Side-chain swaps in an antibody Fv against a PRC-barrel domain-containing protein

Target, possibly a single domain of the full protein: MRFCDLTEKEVINVCDCKCLGNVHDLDIDECDGTIRALIVPGPGKWFGCFCREFELFIPWCKIVRIGPDIILVDIDEKEAKHKV

Starting Fv: VH: QVQLVQSGAEVKKPGASVKVSCKASGYNSTNDTDHWVRQAPGQGLEWMGYIKMYYDYIKYNEKFKGKATMTSDTSASTAYMELSSLRSDDTAVYYCARNNPIGRAEYYWGQGTTVTVSS VL: DIVMTQSPSTLSASVGDRVTITCKASQSIYYFLAWYQQKPGKAPKLLISDASTLHSGVPSRFSGSGSGTEFTLTISSLQPDDFATYFCQQDFSLPYTFGQGTKLEIK

Predicted structure:
């Protein structure tokens, strides 16, 4: 599986069925090269034009399924927010 | 290929507890998810929750919170489910099932453990 | 919780018949639907995952179709070994839920 393939998939939270957007980045453990989390950007501060204030940090263990075009995750959205 | 082998049938009195085990053998992954599913006599299937034993991450169906407690022993590749304060309507076959979240959704099932609660 | 409704509840058919079982979800589950076969005293056996993907070792006479809220399991030419109870299951949203089952009986 290539990173580009992950970015093509919609991320959906299984607890509320809400689409969270697409994966834009990965958090990688520099010591062993493992993936710690998927990073999904939050919306921008100013509609459609600015840097975003937060991103969703989705730990790898919270992935329920990686399908062909959808990734299912089990997160608390408030807990997953990380400031950019 | 993974095989799931469950502990043997149990007969319990109301108010007792029971602990069912599910041992995985063969090919294992750190991402494997172990599910518990029950089937009362002549009834359909009910999902009870899952555990990811490498991460010690547990998710319960709200219906079974307080009744079921899931644990694991990662070194033994064994998942456990304990049922407390047994009542006659807890009589069922309890299955474990395993899938991996990456790739095809393929589920491997244990043979089931019959728990009978009677006086 | 997502309610899974199967129809029919009981189906009588003869060897060689084409049979269709329907499963309806109370909201969209995209393609996250599995079909299981269960015989008395046995664990469920996975037939179809992701609505249409045949599980390895399952005969090709089994097929699945559908997406969103409506799904079908088809057996193109019924064999004696196919008399069993069939369940659909959604694995889209927690808690996972099963249909009530369809008992396929010999006519």
């Amino acid at each position: 599986m290539r990173f580009c393939d992950l970015t093509e998939k919609e991320v959906i939270n299984v607890c509320d069925c809400k689409c969270l957007g697409n994966v834009h980045d990965l958090d990688i453990d520099e010591c062993d090269g493992t993936i710690r989390a998927l990073i999904v950007p939050g919306p921008g501060k100013w509609f459609g034009c600015f840097c975003r204030e937060f991103e969703l940090f989705i730990p790898w263990c919270k992935i329920v399924r990686i399908g062909p075009d959808i990734i299912l995750v089990d997160i608390d959205e408030k807990e997953a927010k990380h400031k950019v | 290929q993974v095989q799931l082998v469950q502990s043997g049938a149990e007969v319990k009195k109301p108010g007792a507890s029971v602990k069912v085990s599910c041992k995985a053998s063969g090919y294992n992954s750190t991402n494997d998810t172990d599910h518990w599913v029950r089937q009362a006599p002549g009834q359909g299937l009910e999902w009870m929750g899952y555990i990811k034993m490498y991460y010690d991450y547990i998710k319960y169906n709200e219906k079974f919170k307080g009744k079921a407690t899931m644990t694991s022993d990662t070194s033994a590749s064994t998942a456990y489910m304990e049922l407390s304060s047994l009542r006659s309507d807890d009589t069922a076959v309890y299955y474990c099932a395993r899938n991996n979240p990456i790739g095809r959704a393929e589920y491997y099932w244990g043979q089931g453990t019959t728990v009978t609660v009677s006086s | 919780d997502i309610v899974m409704t199967q129809s029919p509840s009981t189906l009588s058919a003869s060897v060689g018949d084409r049979v269709t079982i329907t499963c309806k979800a109370s909201q969209s589950i995209y393609y996250f639907l599995a079909w299981y076969q269960q015989k008395p005293g046995k664990a469920p056996k996975l037939l179809i995952s992701d609505a249409s993907t045949l599980h390895s070792g399952v005969p090709s006479r089994f097929s699945g179709s559908g997406s969103g809220t409506e799904f079908t399991l088809t057996i193109s030419s019924l064999q004696p070994d196919d008399f069993a109870t069939y369940f659909c299951q959604q694995d889209f949203s927690l808690p996972y839920t099963f249909g009530q089952g369809t008992k396929l009986e010999i006519k």

The site centred on target residues W60 to D74, with I12, V14 and C17 alongside. Binder residues carry H: or L: for the heavy or light chain, and target residues have no prefix. Numbering runs sequentially along each chain and follows no antibody scheme. All structures and changes in binding described here were computed, and none was measured.

In the starting model, CDR-H2 lay against C61, K62, I63 and D74, while CDR-H3 reached W60, V64 and the backbone of I66. The light-chain aromatics L:Y30, L:F32 and L:F92 covered a nonpolar patch formed by I12, C17, I70 and L72. Salt bridges joined L:D50 and L:D91 to R65, and H:K59 to D74. Each candidate was built on and compared with the template, meaning the best design up to that point.

The swap H:R104P, in CDR-H3, made predicted binding stronger. Neither the arginine nor the proline kept up a contact with the target, so contacts did not explain the gain. Proline restricts the backbone and may have steadied the loop, or removing a positive charge may have helped. This candidate became the template.

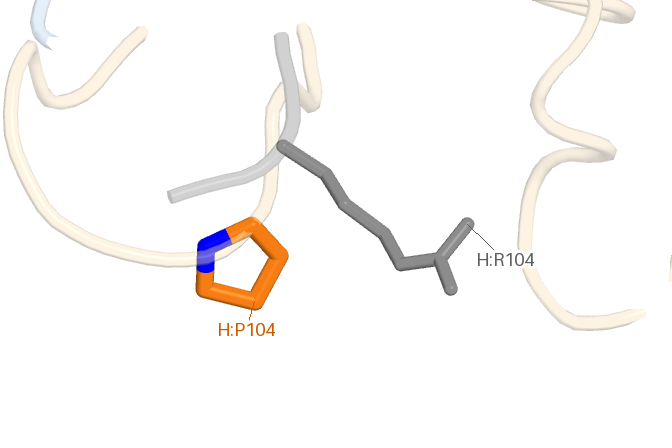
H:R104P, with the old side chain in gray and the new one in orange; target residues, blue in other close-ups, are too distant to appear. These views use one predicted model apiece and draw its polar contacts as dashes; the text follows the consensus of the predictions, so the two can differ.

With H:K52D, in CDR-H2, predicted affinity was far lower. The lysine had rested against C61 and hydrogen bonded to the backbone of C61 and I63, whereas the aspartate candidate could not be placed reliably on the target. Aspartate is short and negative and cannot donate hydrogen bonds to backbone carbonyls, which probably accounted for the loss. The template kept its lysine.

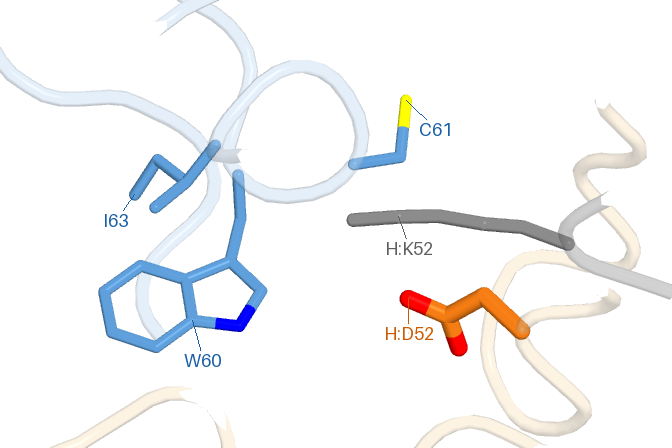
H:K52D shown with target residues W60, C61 and I63.

L:S93A, in CDR-L3, was predicted to be helpful. Serine had formed a hydrogen bond to the V14 backbone, while alanine only grazed V14 and C17. Elsewhere, H:I102 lost its contact with I66. These losses offered no direct explanation for a gain, though a small nonpolar group may suit this spot better than a hydroxyl that must shed water to bind. The swap was carried forward with H:R104P.

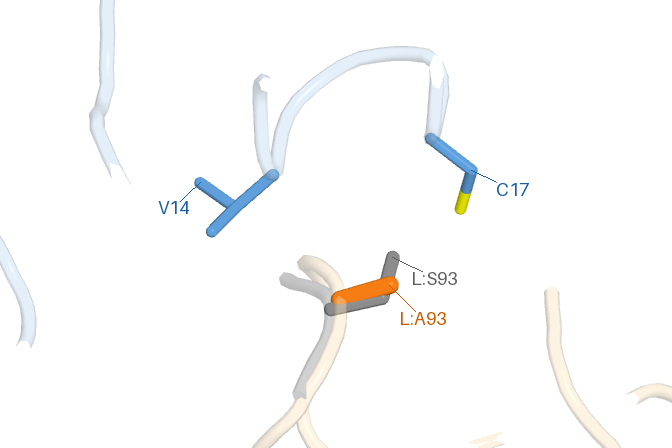
L:S93A beside target residues V14 and C17.

H:A105G, in CDR-H3, left predicted binding about the same. Alanine and glycine each made only glancing contact with R65. The methyl group apparently contributed little, and the extra backbone freedom of glycine brought no evident benefit. The template was unchanged.

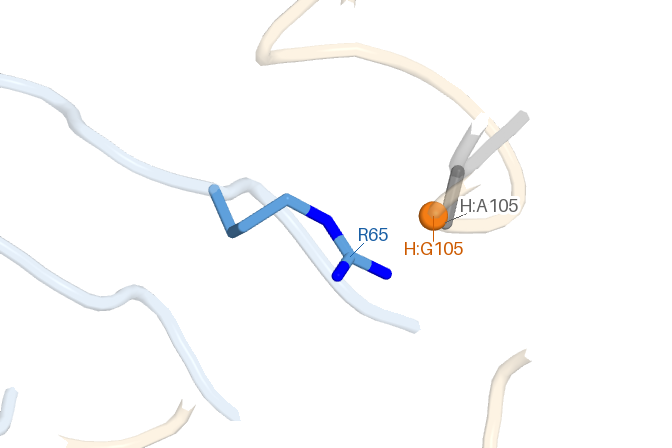
H:A105G near target residue R65.

The candidate carrying H:Y57K, in CDR-H2, was expected to be a much weaker binder. Tyrosine had lain against K62 and D74 and hydrogen bonded to the latter. With lysine, no dependable arrangement of the complex emerged. Although a lysine could in principle pair with D74, the swap removed a broad ring and may have put a positive charge uncomfortably near K62 and H:K59. It was dropped.

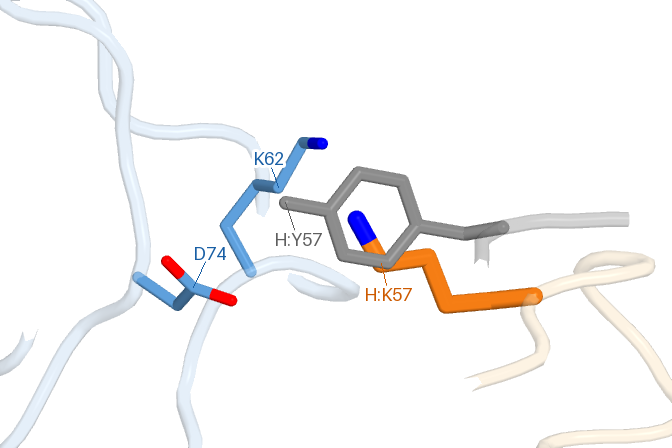
H:Y57K with target residues K62 and D74.

H:K52Y, also in CDR-H2, was expected to reduce affinity sharply. Tyrosine leaned on C61 but did not replace the lysine's hydrogen bonds to the backbone of C61 and I63. The surrounding interface shifted as well. H:Y55 met W60, H:I102 met I66, and the H:G103 backbone bonded to R65, while H:Y50 lost its hydrogen bond to D74, H:Y57 its packing against D74, and H:P101 its contact with V64. Taken with the aspartate result, this suggested that the position needs a long, slender hydrogen-bond donor able to reach the target backbone. H:K52 stayed.

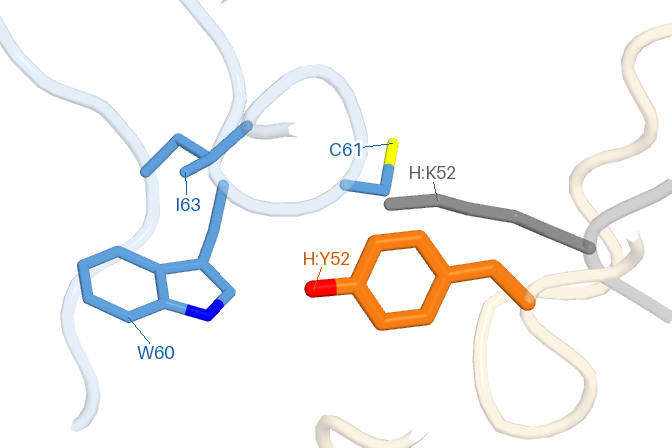
H:K52Y alongside target residues W60, C61 and I63.

H:I102W, in CDR-H3, was predicted to be harmless but no improvement. Isoleucine had contacted W60, and tryptophan extended across M1, W60 and I66. The wider coverage may have been offset by the cost of holding a large ring in place, but the contacts alone did not show why it gained nothing. The template retained isoleucine.

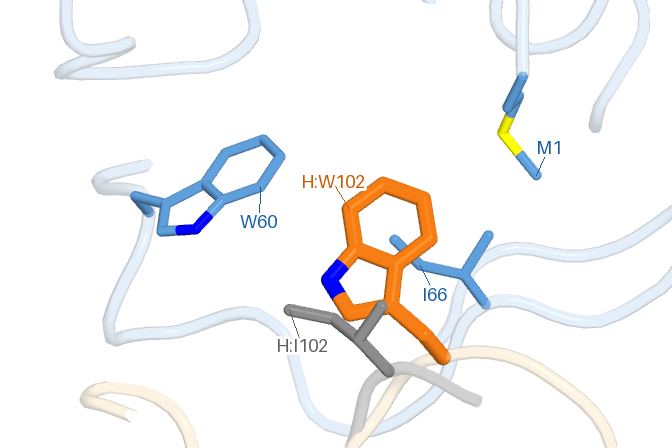
H:I102W with target residues M1, W60 and I66.

Predicted binding was weaker after L:F32N, in CDR-L1. The phenyl ring had sat against R65, I70 and L72, whereas asparagine merely brushed I70 and L72. The salt bridge from L:D91 to R65 also disappeared. New contacts from L:Y31 to D69 and I70, and a backbone hydrogen bond from H:G103 to R65, did not make up the difference. A small polar amide was probably a poor cover for these aliphatic side chains, and the ring may also have helped position R65. The swap was not kept.

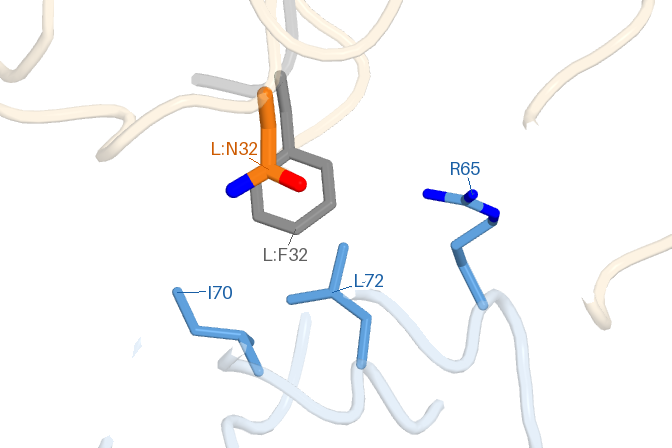
L:F32N facing target residues R65, I70 and L72.

H:Y55V, in CDR-H2, had little effect on predicted affinity. Valine contacted C61 as tyrosine had, and H:I102 picked up a contact with I66. A modest nonpolar side chain seemed sufficient here, with no need for the ring or its hydroxyl. With nothing gained, the template stood.

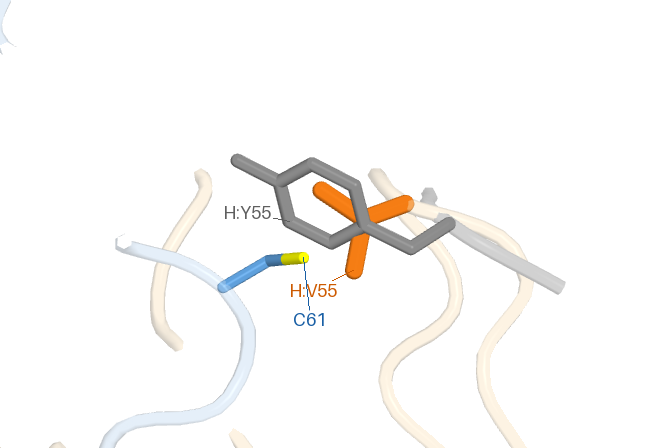
H:Y55V next to target residue C61.

H:N99F, in CDR-H3, was predicted to be harmful. Asparagine had been in only light contact with V64 and R65. Phenylalanine pressed against R65, but packing was lost between H:P101 and V64 and between H:Y57 and D74. The ring may have been too bulky for the space, making its own contact at the expense of others. Asparagine was retained.

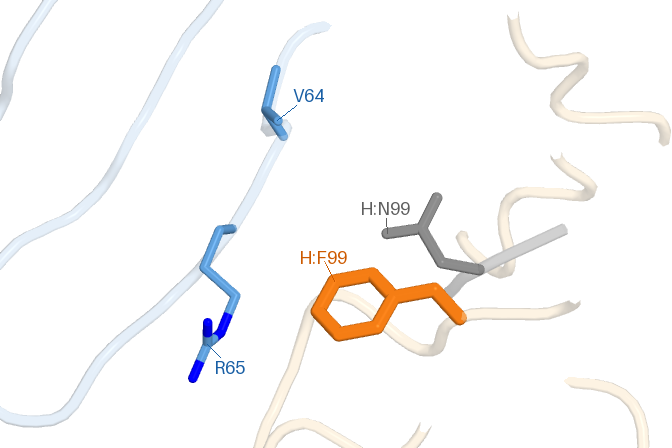
H:N99F with target residues V64 and R65.

For H:Y57W, in CDR-H2, predicted binding was on a par with the template. Tryptophan stayed against K62 but gave up both the packing and the hydrogen bond with D74. Set beside the lysine result, this suggested that an aromatic face against K62 mattered more than the tyrosine hydroxyl. The swap was not carried forward.

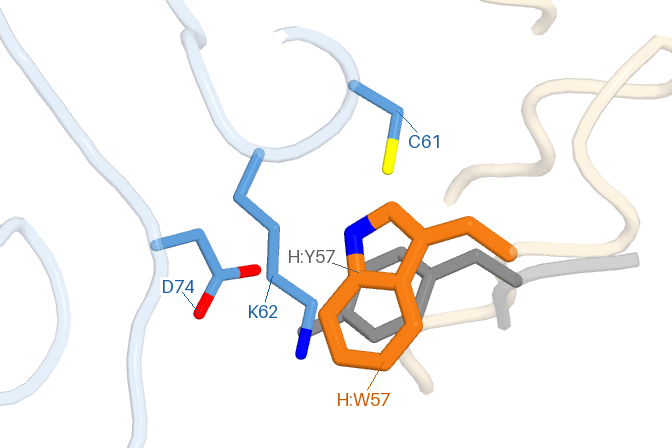
H:Y57W shown with target residues C61, K62 and D74.

H:I102V, in CDR-H3, was expected to leave affinity essentially unchanged. The shorter valine lost the contact with W60 and only skimmed I66. Since valine, isoleucine and tryptophan all fared alike, the size of this nonpolar side chain appeared to matter little. The template again kept isoleucine.

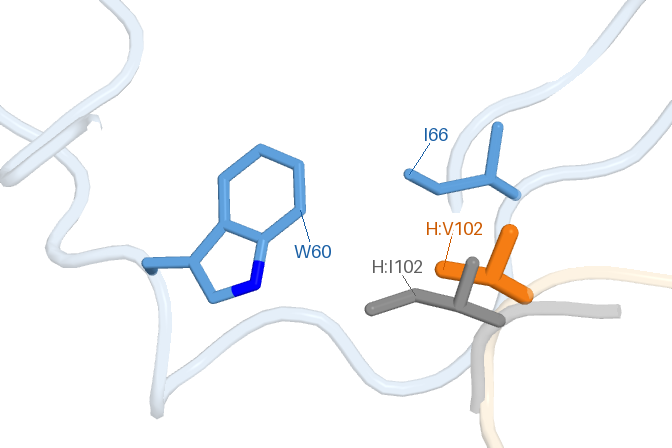
H:I102V near target residues W60 and I66.

L:A93D, in CDR-L3, made predicted binding much weaker. Alanine had lightly touched V14 and C17, and aspartate kept only the faint contact with V14. Across the interface, H:Y50 and H:Y57 both lost their hydrogen bonds to D74, and H:Y57 also lost its packing there. Packing was gained between H:N31 and W60 and from L:Y31 to G67 and D69. A carboxylate beside nonpolar V14 and C17 was probably costly and may have shifted the whole Fv. The order at this position, alanine ahead of serine and far ahead of aspartate, fitted a preference for low polarity. Alanine stayed.

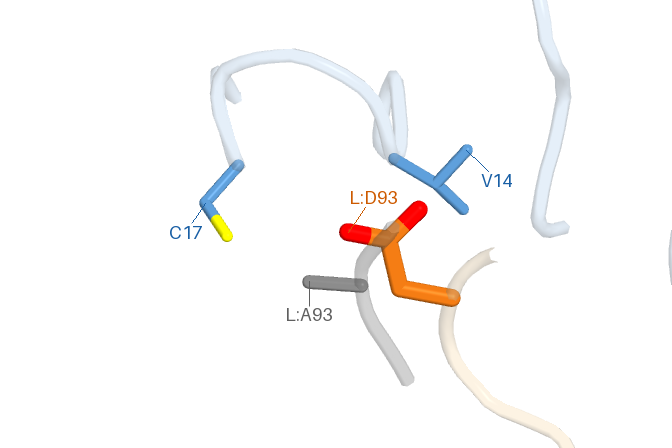
L:A93D beside target residues V14 and C17.

Predicted affinity was far lower with L:F92V, in CDR-L3. Phenylalanine had spanned I12, C17 and L72, but valine reached only C17. H:Y57 also lost its packing against D74, while H:I102 gained contact with I66 and L:Y31 with D69. Nonpolar character alone was apparently not enough, as it seemed to take the reach of the ring to bridge the two strands bearing I12 and L72. The candidate was set aside.

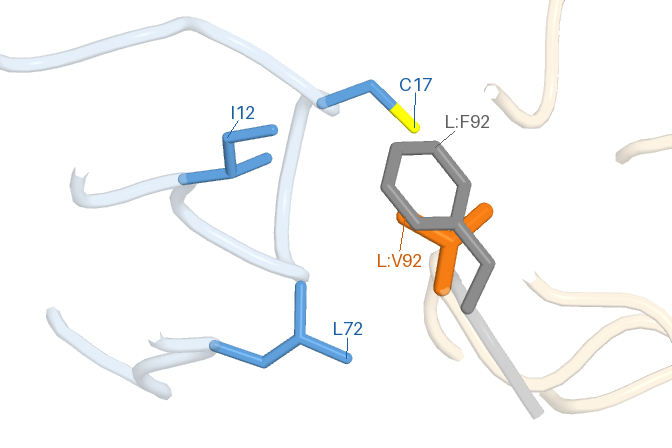
L:F92V with target residues I12, C17 and L72.

H:N31E, in CDR-H1, was predicted to be neutral. In the template, asparagine made only marginal contact with W60, and glutamate formed a hydrogen bond to it. Such a bond may gain little when it simply replaces bonds to water. The template did not change.

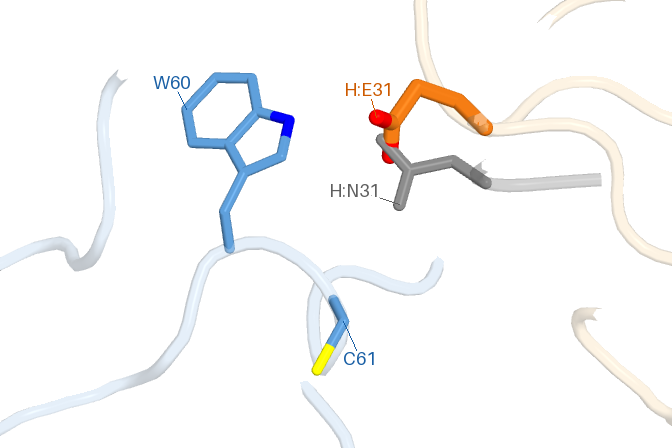
H:N31E near target residues W60 and C61.

The H:Y50L candidate, altered in CDR-H2, was expected to be a weaker binder. Tyrosine had hydrogen bonded to D74, whereas leucine made no lasting contact with the target. Leucine has neither the length nor a donor group to serve that carboxylate, so the missing bond was the likely cause, although loss of the ring could also have contributed. Tyrosine was kept.

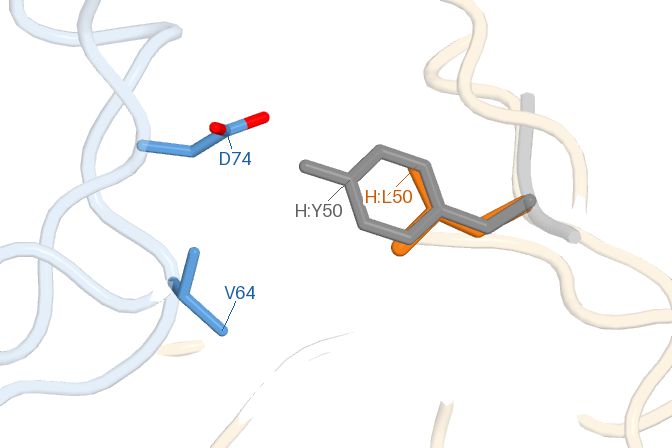
H:Y50L with target residues V64 and D74.

H:P101I, in CDR-H3, was expected to enhance affinity. Proline had contacted V64 and made a main-chain hydrogen bond with the backbone of I66. Isoleucine preserved both and also reached W60 and I63. Its branched side chain probably filled nonpolar space that proline had left open, without disturbing the backbone pairing. This candidate became the template.

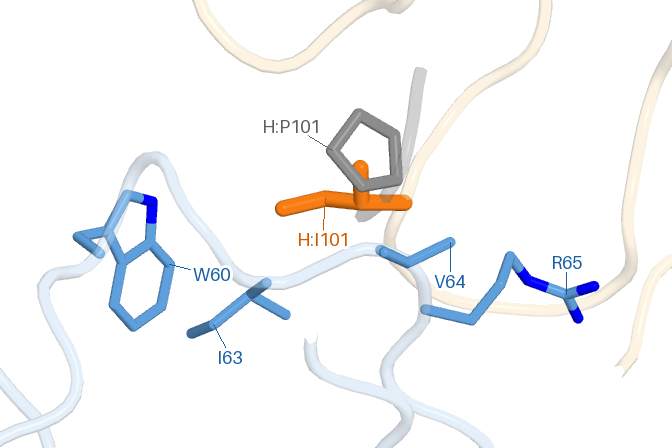
H:P101I among target residues W60, I63, V64 and R65.

The best design overall combined H:R104P, L:S93A and H:P101I. Its predicted binding was much stronger than that of the starting Fv, and its interface was modelled with confidence.

Final Fv: VH: QVQLVQSGAEVKKPGASVKVSCKASGYNSTNDTDHWVRQAPGQGLEWMGYIKMYYDYIKYNEKFKGKATMTSDTSASTAYMELSSLRSDDTAVYYCARNNIIGPAEYYWGQGTTVTVSS VL: DIVMTQSPSTLSASVGDRVTITCKASQSIYYFLAWYQQKPGKAPKLLISDASTLHSGVPSRFSGSGSGTEFTLTISSLQPDDFATYFCQQDFALPYTFGQGTKLEIK

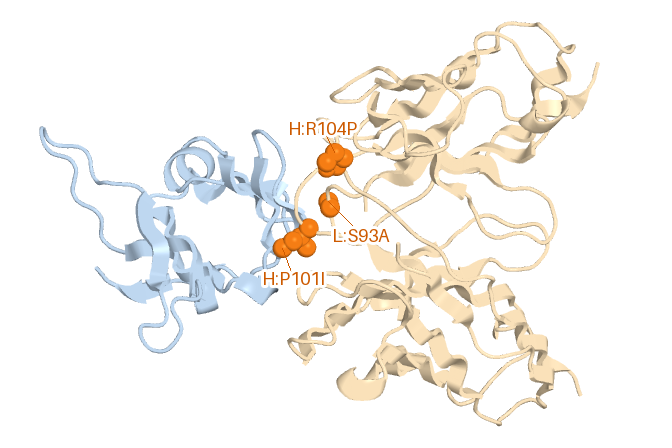
The whole final complex, with the target in pale blue, the binder in pale orange and the side chains that differ from the start as orange spheres.

On the heavy chain, the predictions favored a lysine at H:52 to reach the backbone of C61 and I63, an aromatic ring at H:57 against K62, and a tyrosine at H:50 to bond with D74. At H:101 they favored isoleucine, covering W60, I63 and V64 while its backbone paired with I66. Proline was preferred to arginine at H:104, for reasons the contacts did not reveal. On the light chain, they favored phenyl rings at L:32 and L:92 over the patch of I12, C17, I70 and L72, and a small nonpolar residue at L:93. The salt bridges to R65 and D74 were present in both the starting and final models, though the binder residues forming them were never swapped.

The predictions went against aspartate or tyrosine at H:52, lysine at H:57, leucine at H:50, a bulky ring at H:99, a negative charge at L:93, and smaller replacements for the rings at L:32 and L:92. Positions H:31, H:55, H:102 and H:105 tolerated the swaps tried, but even those that added contacts brought no clear rise in predicted affinity.